Side-chain recognition in a minibinder for a Thermofilum DUF424 protein

The target was a DUF424 family protein from Thermofilum sp.

Target sequence: MPVARSMQREGAMCYVKVHKVGNDTVVALCDAELLGQEILIGDRLKIRISREFYSGELIPLSSLWEYVEKATVINAFGNAVVEELARRIAAVRHAAVNLGGVLHVQLLLR

Starting binder sequence: DEEEKKVIKQLMINTYIRGDEVKKLLKESKNDEKRKSYKIILKSLSKMWRKVKSFRAKMAGSERAA

Predicted starting complex, target first:
Amino acid sequence: MPVARSMQREGAMCYVKVHKVGNDTVVALCDAELLGQEILIGDRLKIRISREFYSGELIPLSSLWEYVEKATVINAFGNAVVEELARRIAAVRHAAVNLGGVLHVQLLLR
Amino acid sequence: DEEEKKVIKQLMINTYIRGDEVKKLLKESKNDEKRKSYKIILKSLSKMWRKVKSFRAKMAGSERAA
């Protein structure tokens, strides 16, 4: 009997986009299912998980490290990308903020 | 550069929204450990804010020099 949906989903997907700003490399990450969605913060502030900022390459979650290792700044929206980042970057645990029920982190790495 | 300006704007907006949320949590919290955690987040946001502002300043200086 297959148990597909309860699997640990190490194959979860995310979007990654690399932005160059001066000498900085900004890596934007979001959980795949969040792209283009609006998130309600409190009762009247809405923010969009912008395709322009986050829509780059669709990759397995574990592959994000190839991009992050080159980043000077990260911006990650989503519980999966934030939890994956927290596995190796201790500062993520302290910098993550819950925005409308979804974790977000923005960190200067170097 | 228009693409760089858009990225800088996104970083500023996210920094502001994050700061606003954490300041609210700090005002509401009575738990000492949570309050300490929120203050650490605010310090990190201040560093990010200064970094992003420096991107804008460098771009403005380059445009004048060119």
């Amino acid at each position: 009997m297959p148990v597909a949906r309860s699997m640990q989903r190490e194959g979860a997907m995310c979007y990654v986009k690399v932005h160059k700003v001066g000498n900085d490399t900004v890596v934007a990450l979001c959980d795949a299912e969040l792209l283009g969605q609006e998130i309600l913060i409190g009762d009247r502030l809405k923010i969009r998980i912008s395709r322009e900022f986050y829509s780059g390459e669709l990759i397995p979650l574990s592959s994000l490290w190839e991009y992050v290792e080159k980043a000077t700044v990260i911006n990650a929206f989503g519980n999966a990308v934030v939890e994956e980042l927290a596995r190796r970057i201790a500062a993520v645990r302290h910098a993550a903020v819950n925005l409308g029920g979804v974790l977000h982190v923005q960190l200067l790495l170097r | 550069d228009e693409e760089e300006k858009k990225v800088i704007k996104q970083l500023m907006i996210n920094t502001y929204i994050r700061g606003d949320e954490v300041k609210k949590l700090l005002k509401e919290s009575k738990n000492d450990e949570k309050r300490k955690s929120y203050k650490i987040i605010l310090k990190s946001l201040s560093k990010m804010w200064r970094k992003v502002k420096s991107f804008r300043a460098k771009m403005a200086g380059s445009e004048r020099a060119a």

All structures and binding effects described here were computed, and would need experiments to confirm them.

For the M48V variant, predicted binding was far weaker than for the starting design, which served as the first parent. M48, in the binder's second helix, had lain against target residues V73, Q106, L107 and L108. The variant could not be placed reliably on the target, so its contacts were unknown. Valine is shorter than methionine and branches close to the backbone, and it probably could not span this largely nonpolar patch.

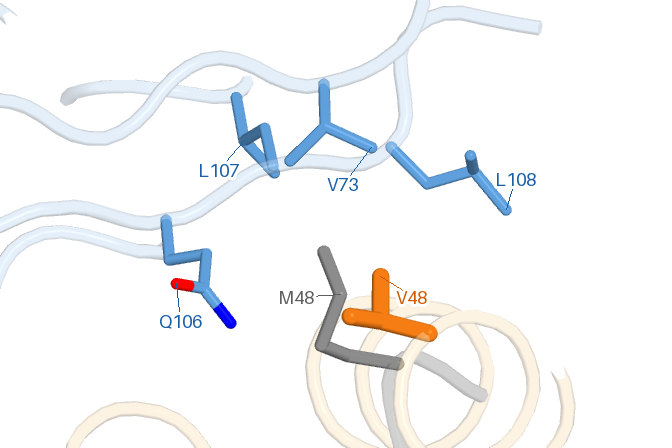
M48V beside target V73, Q106, L107 and L108, with the old side chain gray, the new one orange and target residues blue. Throughout, dashed lines are the polar contacts of just the one model drawn; some don't hold up in repeat predictions, and the text doesn't count them.

Next came V7A/Q10E/R18L, which was predicted to worsen binding greatly. All three edits lay in the binder's first helix. V7 had touched target H19, V21 and V26, and Q10 had rested against target F53. R18 had hydrogen-bonded to the target backbone at A95 and H104 while lying along V97, V105 and Q106. The variant had no dependable bound structure. Lost nonpolar bulk and lost hydrogen bonds were both plausible causes, but the edits could not be judged separately.

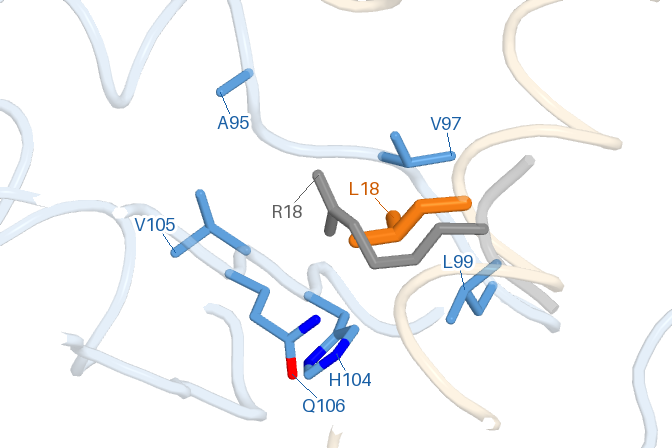
The R18L edit, with target A95, V97, L99, H104, V105 and Q106.

According to the model, L11F/K51G/F55L likely diminished binding severely. In the parent, binder L11 met target V26 and Q106, binder K51 formed a salt bridge with target D24, and binder F55 covered target V21 and D24. No trustworthy arrangement emerged for the variant. Phenylalanine may have crowded position 11, while glycine removed a charge and tends to destabilize helices, but no single edit could be blamed.

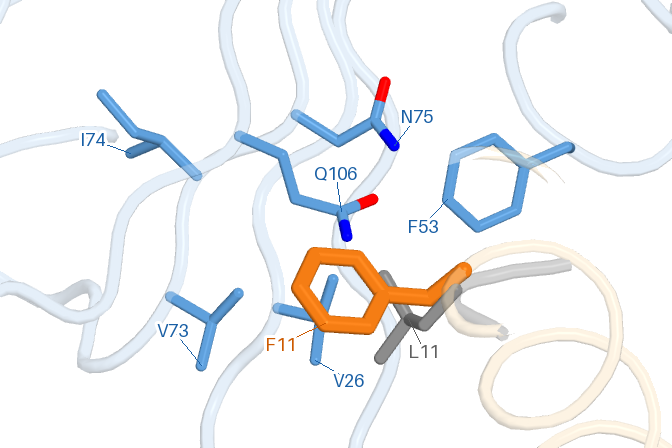
L11F, with the variant laid onto the parent's pose, near target V26, F53, V73, N75 and Q106.

With K9R/Q10E/R18L applied, expected binding was reduced. Binder position 9 made no lasting contact as either residue, and E10 still met target F53. Binder L18 touched target L99 and H104, but its side chain could not supply arginine's hydrogen bonds. Elsewhere, binder I40 gained contact with target H94, while the binder's polar links from K6, L11 and N14 to target E52, Q106 and N75, respectively, disappeared. The earlier variant carrying Q10E/R18L had fared worse still, hinting that V7A had added a cost of its own.

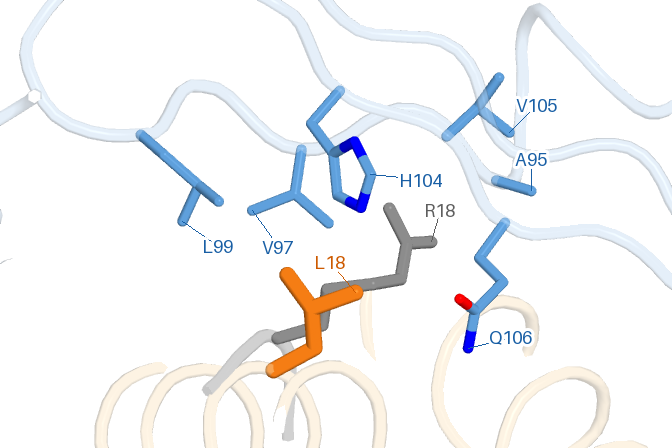
R18L shown among target A95, V97, L99, H104, V105 and Q106.

With Q10N/R18K/F55Y in place, predicted binding fell sharply. Binder N10 stayed against target F53, and binder Y55 added hydrogen bonds to target D24 and the V21 backbone. Binder K18 kept the bonds to the target backbone at A95 and H104, but lost contact with V105 and Q106. The hydrogen bonds from binder L11 and N14 were lost too. Lysine preserves arginine's charge without its broad, flat guanidinium group, which may have mattered, although the accompanying edits left the cause open.

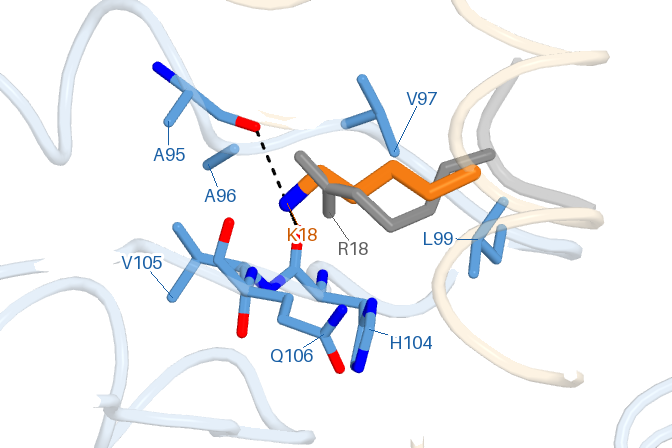
R18K and the surrounding target residues, including A95, V97, H104 and Q106.

The complex between the target and the K6M/I40L/S62R variant was predicted to bind more tightly than the parent complex. Binder K6 had formed a salt bridge with target E52, whereas M6 lay against both E52 and F53. In the second helix, L40 gave up isoleucine's marginal contact with target H94, and R62 just grazed target G22. Binder V7 also gained contact with F53, and binder E3 formed a hydrogen bond to target H19. Fuller nonpolar coverage of the F53 ring could explain the gain, though no edit was tested alone. All three were carried forward, and this variant became the parent.

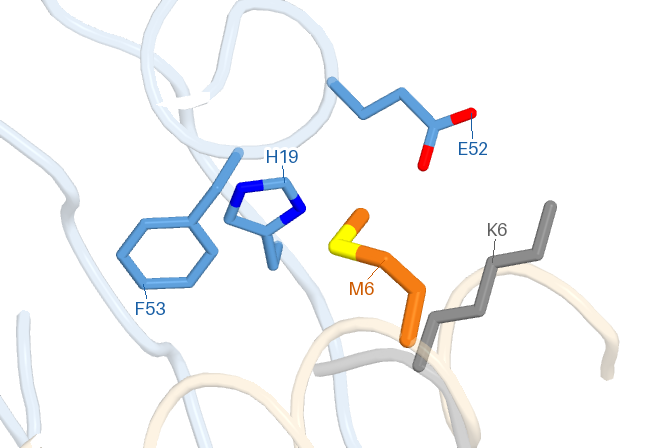
K6M beside target H19, E52 and F53.

For the E3D variant, modelled binding was about the same as the parent's. Binder E3, near the start of the first helix, had hydrogen-bonded to target H19. Aspartate carries the same charge on a shorter side chain, and it made no persistent contact. The bond therefore seemed to contribute little, as is common where water competes for polar groups at the edge of an interface. The parent kept E3.

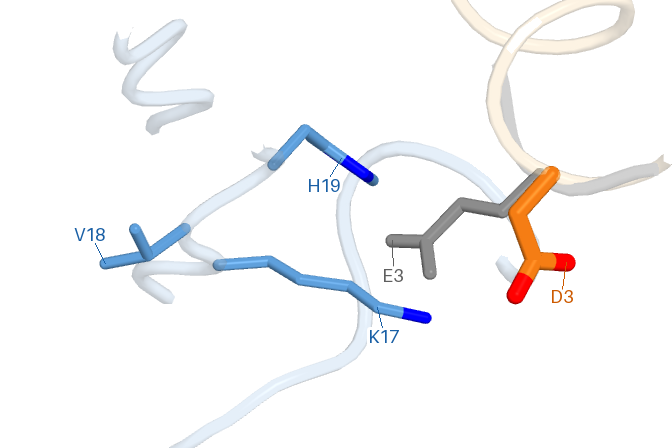
E3D next to target K17, V18 and H19.

M48V, now made in the new parent, was predicted to worsen binding. This time the contacts could be read: binder V48 still touched target Q106 and L107 but no longer reached V73 or L108. The penalty was milder than in the starting design, yet it ran in the same direction, supporting the inference that this position needed methionine's reach.

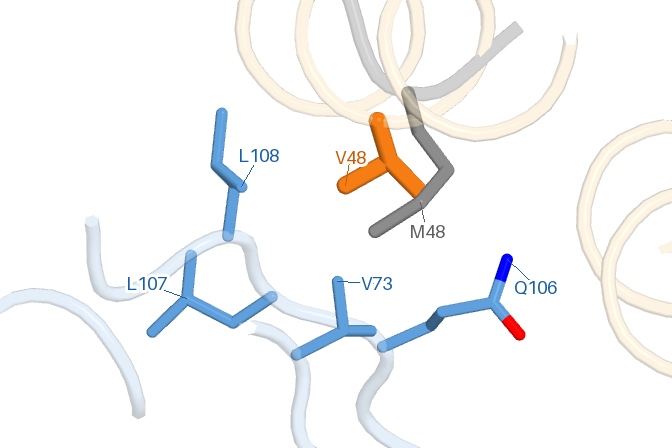
M48V with target V73, Q106, L107 and L108.

By the model's estimate, L11P likely diminished binding to a large degree. Binder L11 had touched target V26 and Q106 with its side chain and hydrogen-bonded to Q106 through its backbone. The proline variant had no credible placement on the target. Proline lacks both leucine's projecting side chain and the amide hydrogen that a helix needs, so it may have removed contacts and distorted the first helix at once.

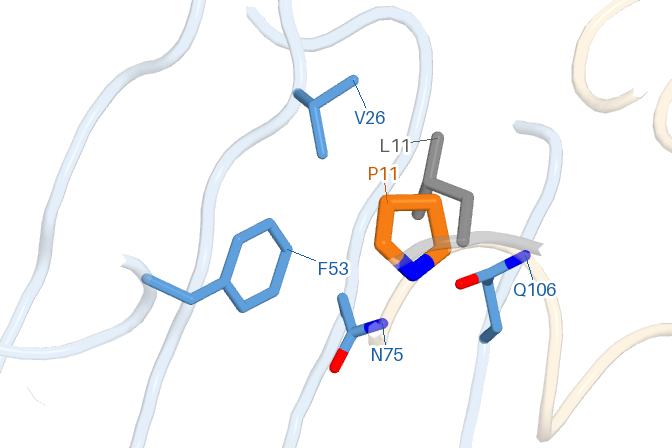
L11P near target V26, F53, N75 and Q106.

With V7Q/L11S/F55N applied, binding was expected to be greatly reduced. Binder V7, L11 and F55 had together covered the target's strand residues V21 and V26, with V7 also reaching H19 and F53. The variant's binding geometry was too uncertain to give contacts. Each edit put a polar group in place of a hydrophobic one, and burying such groups against valines is costly because they shed water without finding a new partner. This was a plausible explanation for the set as a whole.

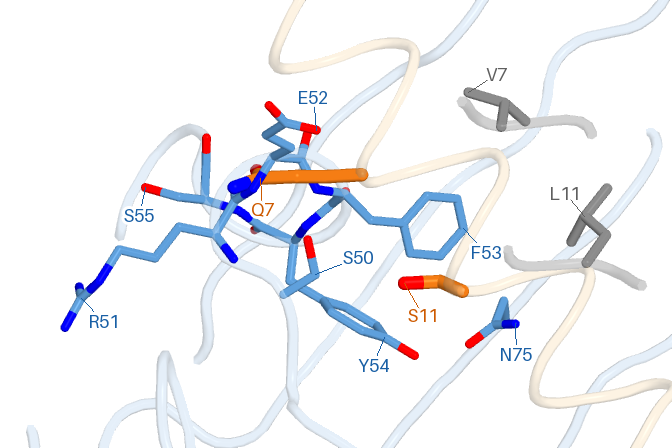
V7Q and L11S, with the variant laid onto the parent's pose, near target E52, F53, Y54 and N75.

With L11A in place, computed binding dropped steeply. Binder A11 lost leucine's contact with target V26 and retained only a faint one with Q106. Alanine suits a helix well, so this single edit pointed to the missing side-chain bulk more than to backbone strain. Leucine apparently filled a space that a methyl group could not.

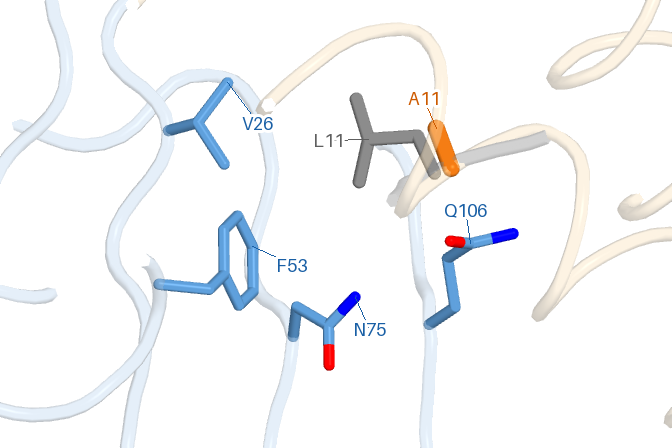
L11A with target V26, F53, N75 and Q106.

The complex between the target and the R18Y variant was predicted to bind much less tightly than the parent complex. Binder Y18 lay against target V97, L99, H104 and V105 and still hydrogen-bonded to H104, but it lost the bond to the A95 backbone and the contact with Q106. Binder I17 and E21 also lost their contacts with target L99 and V97, respectively. This edit isolated position 18 and showed that a large side chain able to hydrogen-bond was not enough. Arginine's combination of length, flexibility and a charged tip with several donors probably fitted the site better.

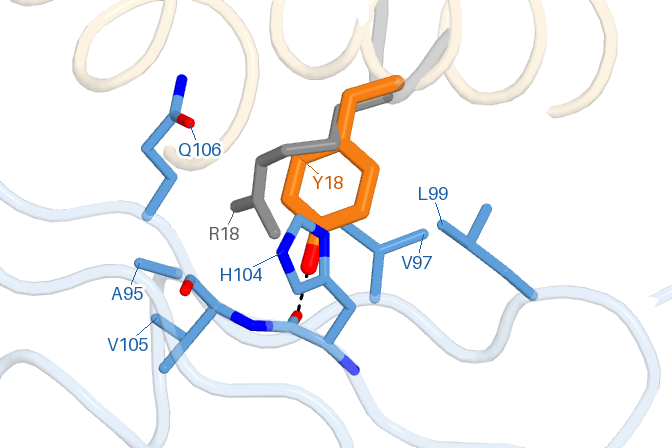
R18Y among target A95, V97, L99, H104, V105 and Q106.

For the L11F/R18H/I41T variant, predicted binding was far weaker. Binder F11 touched target V26, V73 and N75 but left Q106. Binder H18 hydrogen-bonded to target H104 and the A95 backbone, yet lost the H104 backbone bond and the contacts with V105 and Q106. Binder T41 traded isoleucine's contacts with target H94 and V97 for a bond to the H94 backbone and a contact with A95. Binder V7, I8 and N14 each lost an interaction as well, suggesting that the first helix had shifted, though the responsible edit could not be identified.

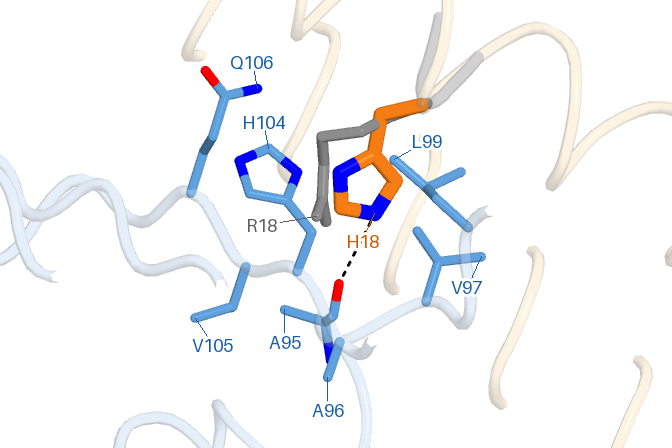
R18H with nearby target residues, including A95, V97, H104 and Q106.

Next was K51S, which was predicted to worsen binding. In the second helix, binder K51 had paired its charged tip with target D24 and laid its side chain against L108. Serine, short and neutral, lost the salt bridge and only skimmed L108. Lysine seemed to serve both an acidic and a nonpolar neighbor, and either loss could have contributed.

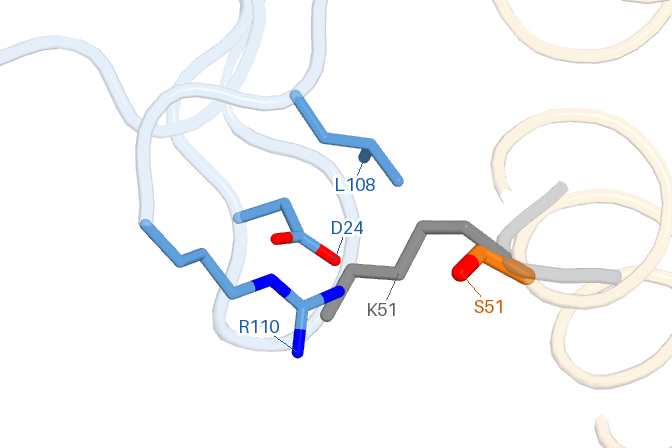
K51S beside target D24, L108 and R110.

In the model, M48A likely diminished binding severely. Binder A48 lost methionine's contacts with target V73 and L107 and came only lightly against Q106 and L108. In this parent, alanine cost more than valine had, consistent with a patch that became less well covered as the side chain shrank.

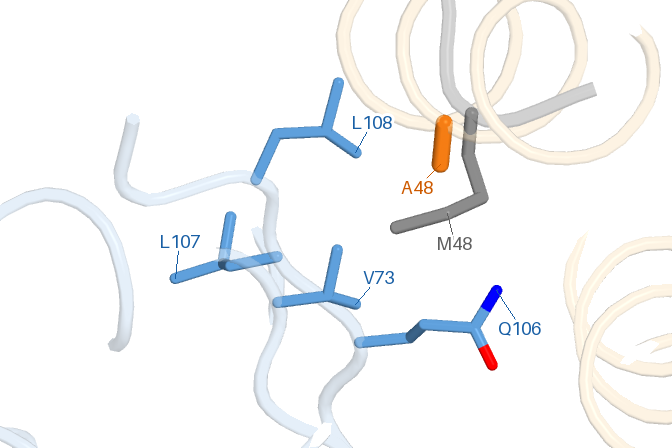
M48A facing target V73, Q106, L107 and L108.

With Q10Y applied, expected binding was strongly reduced. Binder Y10 retained glutamine's contact with target F53 and also touched and hydrogen-bonded to S50 in a target loop. These contacts did not explain the loss, and they showed that an added hydrogen bond need not mean a better design.

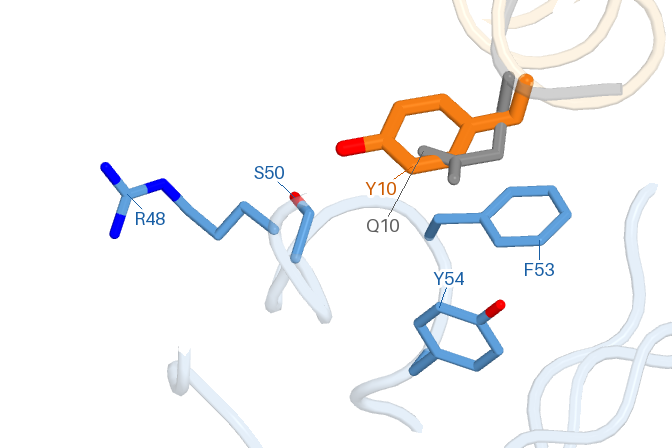
Q10Y near target R48, S50, F53 and Y54.

With F55M in place, predicted binding rose. Binder M55, in the second helix, lay against target V21 and D24 just as phenylalanine had, so the contacts alone did not account for the gain. A flexible nonpolar chain may have conformed to this surface better than a rigid ring. The edit was carried forward.

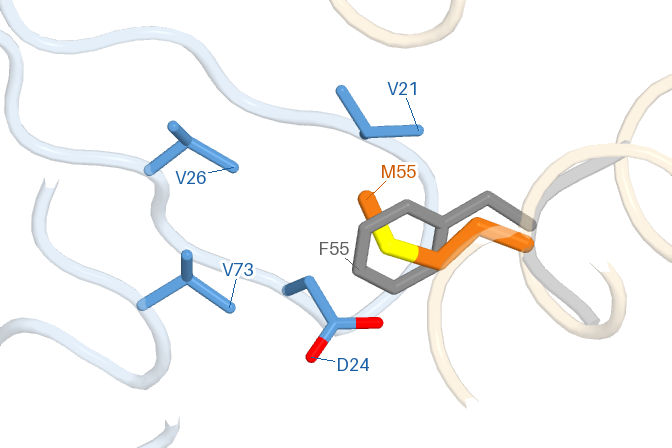
F55M with target V21, D24, V26 and V73.

The best design overall was this last variant, which differed from the start by K6M/I40L/F55M/S62R. It had a confidently modelled interface and was predicted to bind far better than the starting design.

Final binder sequence: DEEEKMVIKQLMINTYIRGDEVKKLLKESKNDEKRKSYKLILKSLSKMWRKVKSMRAKMAGRERAA

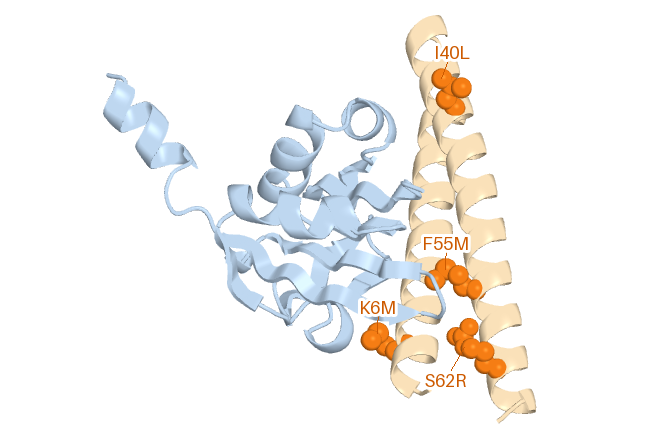
The final complex, with the target pale blue, the binder pale orange and the side chains that differ from the start as orange spheres.

For this target, the predictions favored a binder whose two helices covered its nonpolar strand residues with well-fitted aliphatic side chains. Binder position 11 called for leucine against target V26 and Q106, and position 48 for a long methionine across V73, Q106, L107 and L108. At position 55, methionine was preferred to phenylalanine beside target V21 and D24. Binder M6 and V7 near target F53 were also favored, although that evidence came only from combined edits.

Among the polar residues, the predictions favored arginine at binder position 18, bonded to the target backbone at A95 and H104, and lysine at position 51, paired with target D24. The hydrogen bond from binder E3 appeared dispensable. The edits to avoid were those that shortened the side chains at binder positions 11, 48 or 51, put proline at 11, replaced R18, placed tyrosine at 10, or made the hydrophobic group at 7, 11 and 55 polar.